Researcher: The surface in question is a stretch of β-sheet, with neighbouring helices and loops, on a ubiquitin-like domain-containing protein from Peronosporaceae. The binder is a 90-residue minibinder.

The target sequence is: MSEEVPPTTDATNGEDKKKAEAITIRVKDQSGEETFFKVKPNTKMDKIFSAYAQRKGVPAAALRFLLDGTRISGDQTPKMLELEDQDQIDCALEQVGGFRC

The starting binder sequence is: SDINVMGKRDGKKFLRELKSVVDDKEEKKAADEMIKMLDGPKARELTWALIDLMFILQQAADEGVSEDEYRRMQKKQLKKLIKVLKELQQ

A model of the two together, with the target as the first chain:
Amino acid sequence: MSEEVPPTTDATNGEDKKKAEAITIRVKDQSGEETFFKVKPNTKMDKIFSAYAQRKGVPAAALRFLLDGTRISGDQTPKMLELEDQDQIDCALEQVGGFRC
Amino acid sequence: SDINVMGKRDGKKFLRELKSVVDDKEEKKAADEMIKMLDGPKARELTWALIDLMFILQQAADEGVSEDEYRRMQKKQLKKLIKVLKELQQ
Repeated sequence: MSEEVPPTTDATNGEDKKKAEAITIRVKDQSGEETFFKVKPNTKMDKIFSAYAQRKGVPAAALRFLLDGTRISGDQTPKMLELEDQDQIDCALEQVGGFRC
Repeated sequence: SDINVMGKRDGKKFLRELKSVVDDKEEKKAADEMIKMLDGPKARELTWALIDLMFILQQAADEGVSEDEYRRMQKKQLKKLIKVLKELQQ
């Protein structure tokens, strides 16, 4: 009886990637402060990293970003990383040889 | 724009802008409560709602809607946020 299903067959018009695809993720720094990014799943993470670094006033190269403890790269996308709404990315200082960034 | 960013400071600024476009005293009071909430334990949930509404307003600005229509949309977004506020206060 209940094998139908589910249905996400909601004719969402097709594939217009205009509005259904953005997700919101959180970048949390070492102080615990969270910054939210609403991004499309195919946006390169480098855009997020660069926007985050600009807000912090440091070069992006001074920061590293971790998903579940694993370092992630600016060439990846939320889709490749399988990120979902409310997922958290941790940000930490790279600080390798420079003290002031 | 393909990326929207919101930290605590951005959320407070956005709420102050919404507060400035309404005349209703209860709505202004609700905006102030939300600004305080951004320093409290429900800040994450409120910020998540704020960035969604900011995205809507940014798309309208990108499409060139009139100032009057933009102001009307801002008032509508504040009313939606007040419903969120009521839920977060329970």

Modeller: Every structure and binding effect discussed here is computed, not measured. Each step mutates the binder and compares it with the parent sequence, meaning the best design up to that point.

Researcher: Is Arg44→Ile, in the binder's third helix, expected to keep, gain or lose binding?

Modeller: It is likely to lose binding, so Arg44 stays. A long, charged side chain becomes a branched, hydrophobic one, but neither design has a reliable placement on the target, so contacts cannot explain the loss.

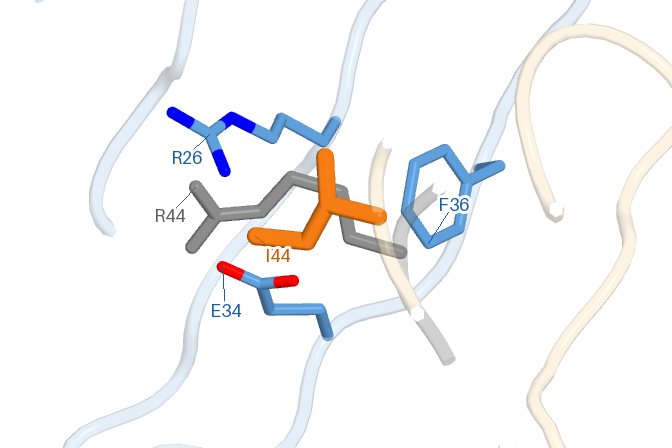
Arg44→Ile near target Arg26, Glu34 and Phe36, with the old side chain in gray, the new one in orange and target residues in blue. Each close-up shows one of several predicted models, with close polar atoms joined by dashes; the discussion ignores those that don't recur across predictions.

Researcher: Could Asp2→Glu, in the binder's opening loop, weaken the interaction?

Modeller: Unlikely; predicted binding stays similar. Glutamate keeps the negative charge and reaches a little further, but the binder's position remains uncertain. The parent sequence stands.

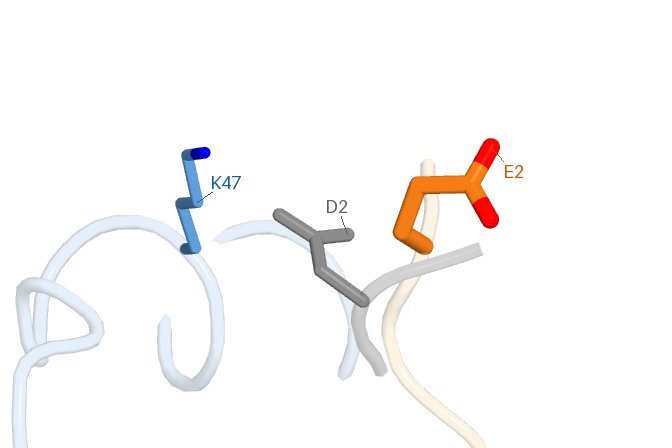
Asp2→Glu on the binder, with target Lys47.

Researcher: Rank Ile51→Phe, in the third helix, against the parent sequence. Which binds more strongly?

Modeller: Neither; they look equivalent in the predictions. An aromatic ring replaces a branched hydrocarbon without settling how the binder docks, and Ile51 is retained.

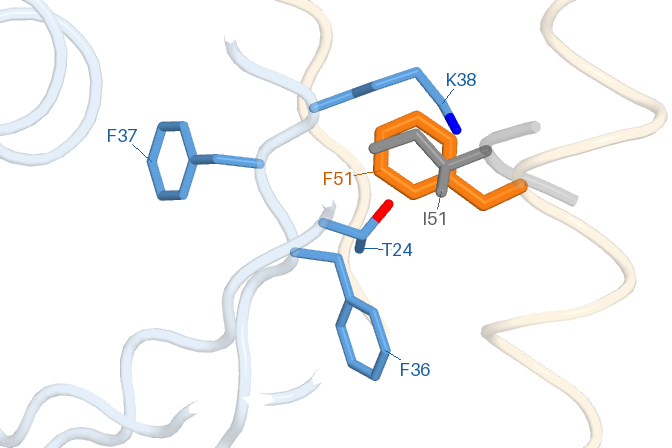
Ile51→Phe, with target Thr24, Phe36, Phe37 and Lys38.

Researcher: Is Ile51→Lys worth pursuing for binding?

Modeller: No, it is predicted to bind worse and is dropped. Putting a charge in place of a hydrophobic group may be costly, though there is no dependable complex to support that inference.

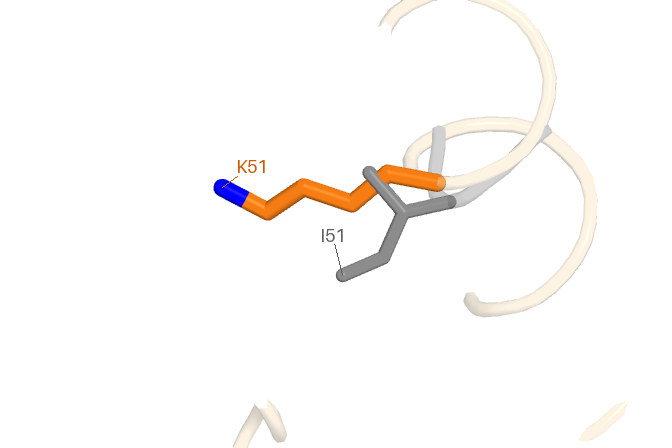
Ile51→Lys, with the old binder laid onto the new pose and no target residue near enough to draw.

Researcher: How would Asn4→Val, in the binder's first strand, change the interaction?

Modeller: It is predicted to strengthen it greatly, and this variant becomes the parent sequence. The binder now has a well-defined placement, with the backbone of Val4 hydrogen-bonded to the backbone of target Lys38. Valine's side chain does not make that bond. However, β-branched residues favor extended strands much more than asparagine does, so it probably helps hold the backbone in shape for pairing with the target's sheet.

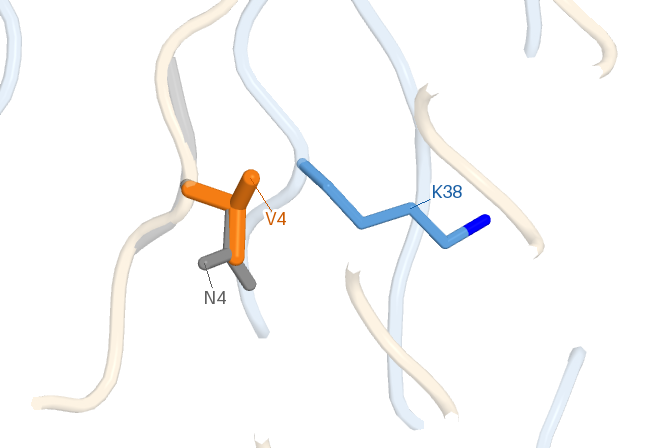
Asn4→Val, with target Lys38.

Researcher: Should I expect Trp48→Thr, in the third helix, to keep, gain or lose binding?

Modeller: A gain is predicted, and Thr48 is carried forward. Tryptophan rests against target Thr24 and Gln86, whereas threonine forms a hydrogen bond with Gln86. A small polar side chain may suit these polar neighbours better than a bulky ring does.

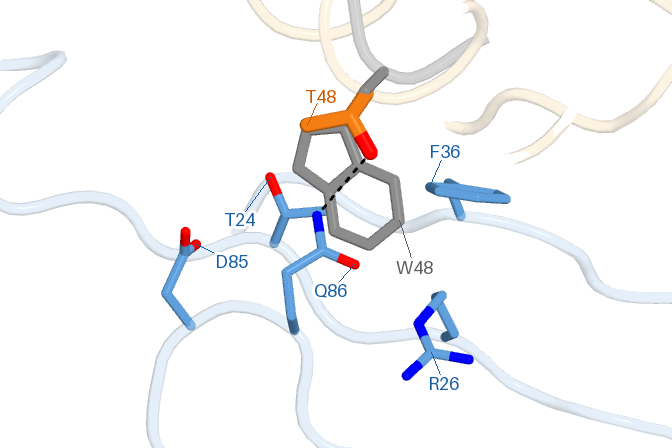
Trp48→Thr, with target Thr24, Arg26, Phe36, Asp85 and Gln86.

Researcher: Could Thr47→Met, just beside it, weaken binding?

Modeller: Probably not; modelled binding is about the same. Both side chains lie against target Phe36, and the longer, more hydrophobic methionine finds no additional partner. Thr47 stays.

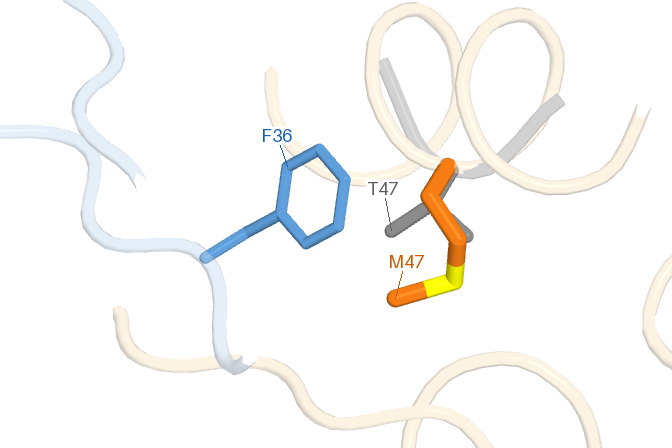
Thr47→Met, with target Phe36.

Researcher: Which binds more strongly, Ile56→Phe or the parent sequence?

Modeller: The predictions put them level, so Ile56 remains. This position is also on the third helix, but neither residue makes a lasting contact with the target, which may be why the ring adds nothing.

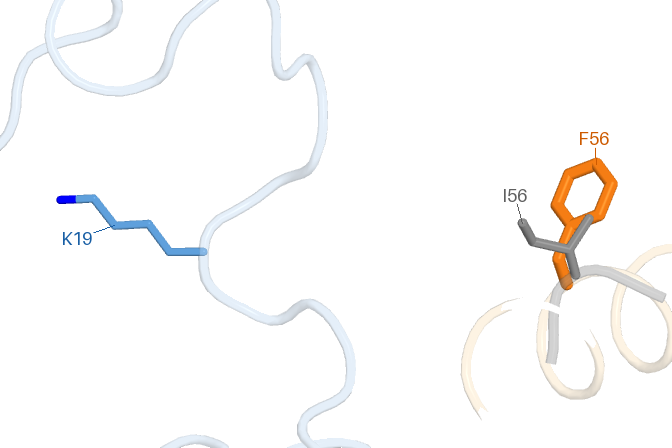
Ile56→Phe, with target Lys19.

Researcher: Is Phe55→Trp, one position earlier, worth pursuing?

Modeller: Yes, it is predicted to bind better and joins the parent sequence. Phenylalanine sits against target Ala22 and Lys38. Tryptophan keeps both and extends to target Val39 and Lys40. Lysine has a long hydrocarbon stem beneath its charge, so this patch can accommodate an aromatic face, and the broader coverage plausibly explains the gain.

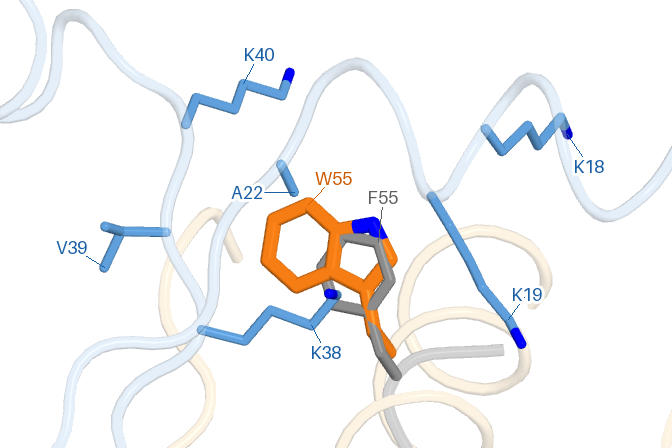
Phe55→Trp, with target Lys18, Lys19, Ala22, Lys38, Val39 and Lys40.

Researcher: What would Gly7→Asn, in the loop after the binder's strand, do to the interaction?

Modeller: It is expected to leave it unchanged. Glycine only grazes target Thr35 and Arg55, while asparagine settles against Thr35. That closer contact brings no evident benefit, and Gly7 is kept.

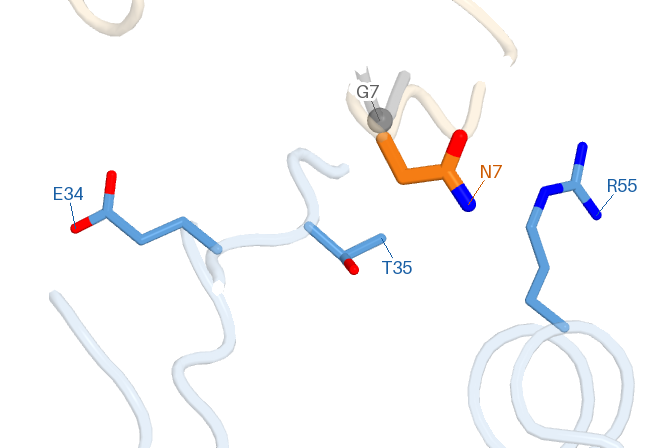
Gly7→Asn, with target Glu34, Thr35 and Arg55.

Researcher: Is Val4→Arg likely to keep, gain or lose binding?

Modeller: It is predicted to lose binding, so Val4 stays. The backbone hydrogen bond with target Lys38 survives, so that contact does not explain the difference. Arginine, like asparagine, lacks valine's β-branching and may support the strand less well. Its positive charge could also be unwelcome on this lysine-rich surface.

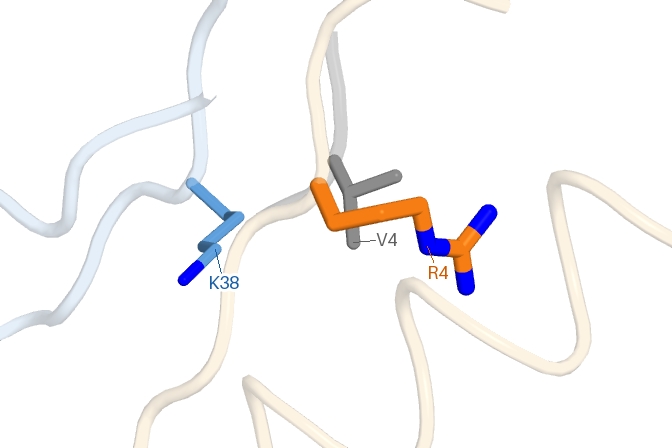
Val4→Arg, with target Lys38.

Researcher: Might Asp2→Asn weaken the interaction?

Modeller: That is unlikely; computed binding is similar, and Asp2 remains. Aspartate lies against target Lys47 and forms a salt bridge with it. Neutral asparagine gives up the bridge and just brushes target Lys38, Val39, Lys40, Thr43 and Lys47. Meanwhile, binder Ser1 gains a backbone hydrogen bond to Lys47, which may offset the loss.

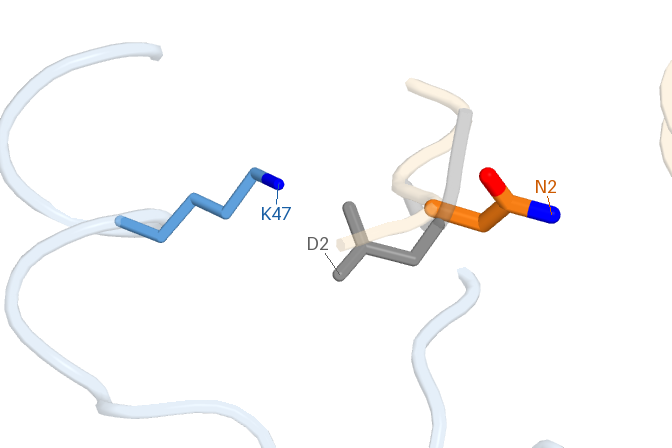
Asp2→Asn, with target Lys47.

Researcher: How does Gln77→His, in the fourth helix, rank against the parent sequence?

Modeller: They look equivalent in predicted binding. Neither glutamine nor histidine engages the target consistently from here, and the mutation is not carried forward.

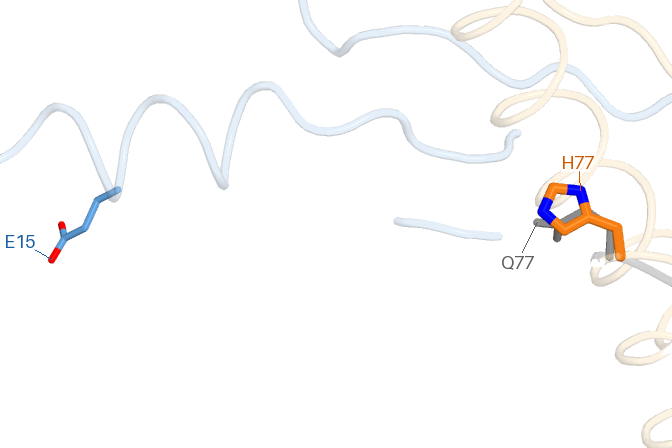
Gln77→His, with target Glu15.

Researcher: Is there a binding reason to pursue Arg44→Val?

Modeller: No, predicted binding is unchanged, so Arg44 stays. Arginine contacts target Arg26 and Phe36 and forms a salt bridge with target Glu34, but its charge sits close to the like charge of Arg26. Valine keeps only the Phe36 contact, so losing an attraction and a repulsion together may roughly cancel. The chemically similar isoleucine fares worse in the first step, but on a different parent sequence with no settled placement, so the two results give no simple rule.

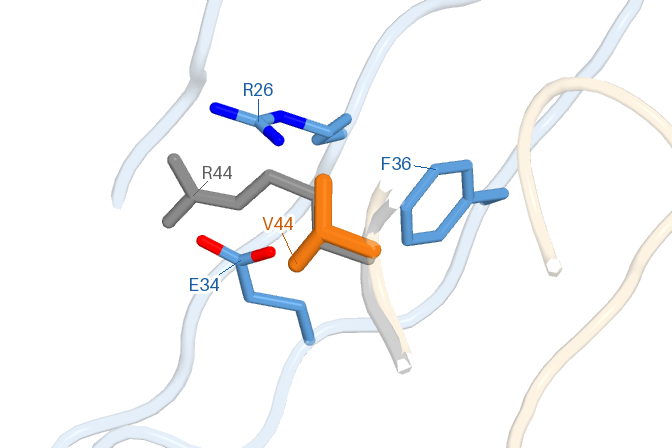
Arg44→Val, with target Arg26, Glu34 and Phe36.

Researcher: How would Val5→Ile, in the binder's strand, affect the interaction?

Modeller: No real change is predicted. Both residues are β-branched and hydrophobic, and both nestle against target Phe37 and Arg55. The extra carbon appears to be tolerated, but Val5 is retained.

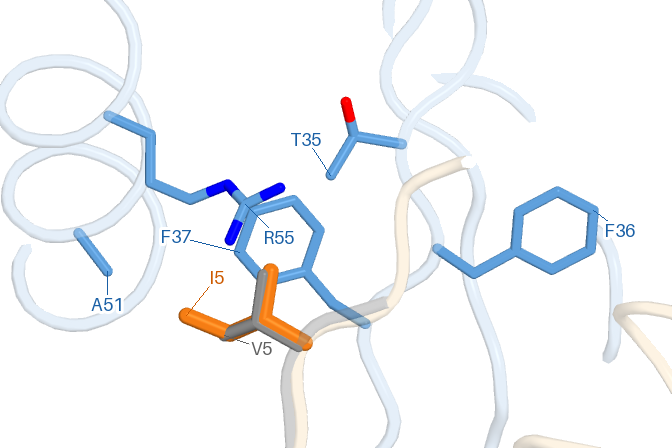
Val5→Ile, with target Thr35, Phe36, Phe37, Ala51 and Arg55.

Researcher: With Trp55 now in the parent sequence, does Thr47→Met keep, gain or lose binding?

Modeller: It is expected to keep it, as before. Either side chain touches target Phe36, and the larger ring further along the binder's helix does not appear to alter that choice. Thr47 stays.

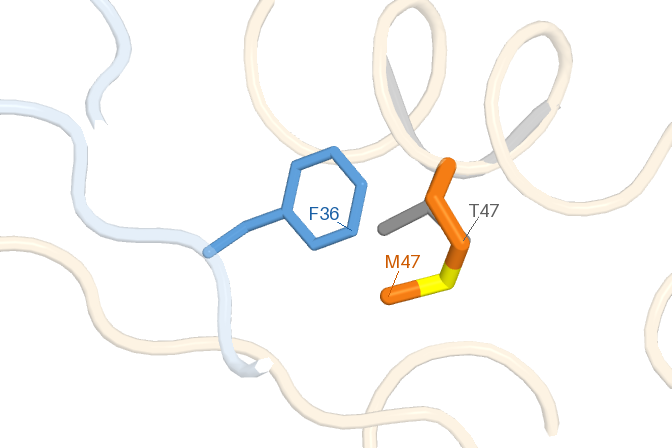
Thr47→Met in the Trp55 binder, with target Phe36.

Researcher: Could Val5→Glu weaken the interaction?

Modeller: Yes, it is predicted to weaken it, and Val5 stays. Glutamate still touches target Phe37 and replaces valine's packing against target Arg55 with a salt bridge. That pairing may not repay the cost of taking a charged group partly out of water beside an aromatic ring. Glutamate also favors strands less than valine or isoleucine does.

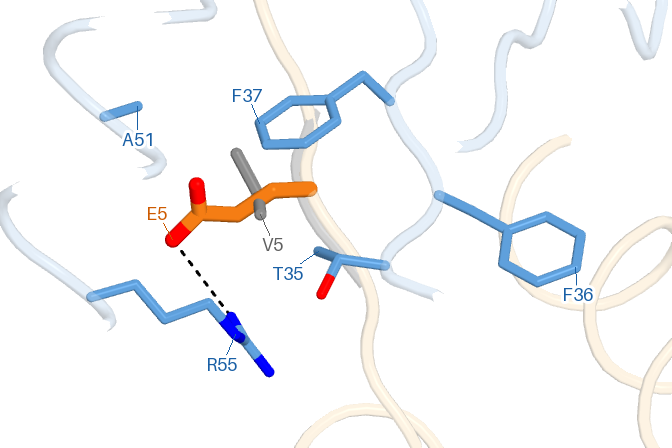
Val5→Glu, with target Thr35, Phe36, Phe37, Ala51 and Arg55.

Researcher: Between Ile51→Trp and the parent sequence, which binds more strongly?

Modeller: The parent sequence, by a large predicted margin. Ile51 fits against target Phe36, Phe37 and Lys38, while the tryptophan variant no longer docks in any reliable way. The likely reason is that the double ring is too bulky for this central position, where the binder's helix meets the target's strand.

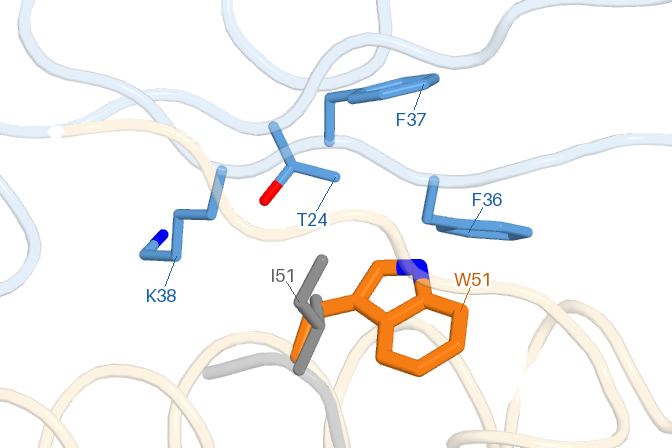
Ile51→Trp, with the variant laid onto the earlier design's pose beside target Thr24, Phe36, Phe37 and Lys38.

Researcher: Which design is best overall?

Modeller: The one carrying Asn4→Val + Trp48→Thr + Phe55→Trp. It has a confidently modelled interface and is predicted to bind far better than the start.

Its sequence is: SDIVVMGKRDGKKFLRELKSVVDDKEEKKAADEMIKMLDGPKARELTTALIDLMWILQQAADEGVSEDEYRRMQKKQLKKLIKVLKELQQ

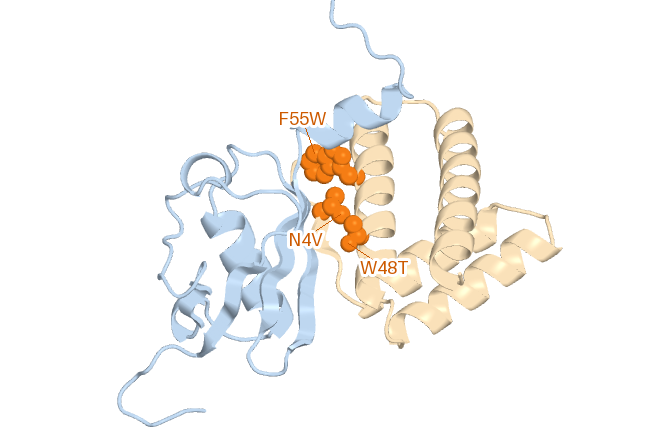
The whole final complex, with the target in pale blue, the binder in pale orange and the side chains that differ from the start as orange spheres.

Researcher: What does this target want from a binder?

Modeller: The predictions favor a strand that pairs with the target's sheet, supported by a helix lying alongside. Binder Val4 and Met6 make backbone hydrogen bonds with target Lys38 and Phe36, respectively, while binder Ile3 and Val5 cover target Phe37. Hydrophobic, β-branched residues suit the strand: valine at position 4, and valine or isoleucine at 5.

On the binder's helix, the preferred size depends on the site. The predictions favor compact, hydrophobic Ile51 at the centre, small, polar Thr48 by target Gln86, and broad, aromatic Trp55 over target Ala22 and Lys38 to Lys40. Binder Asp2, Asp10, Asp52 and Glu63 form salt bridges with target Lys47, Arg55, Lys38 and Lys18, respectively, although the charge at 2 appears dispensable and the others are untested.

The substitutions at binder positions 7, 47, 56 and 77 make little predicted difference. What the predictions advise avoiding is asparagine or arginine at 4, glutamate at 5 despite its salt bridge, tryptophan at 48, and lysine or especially tryptophan at 51.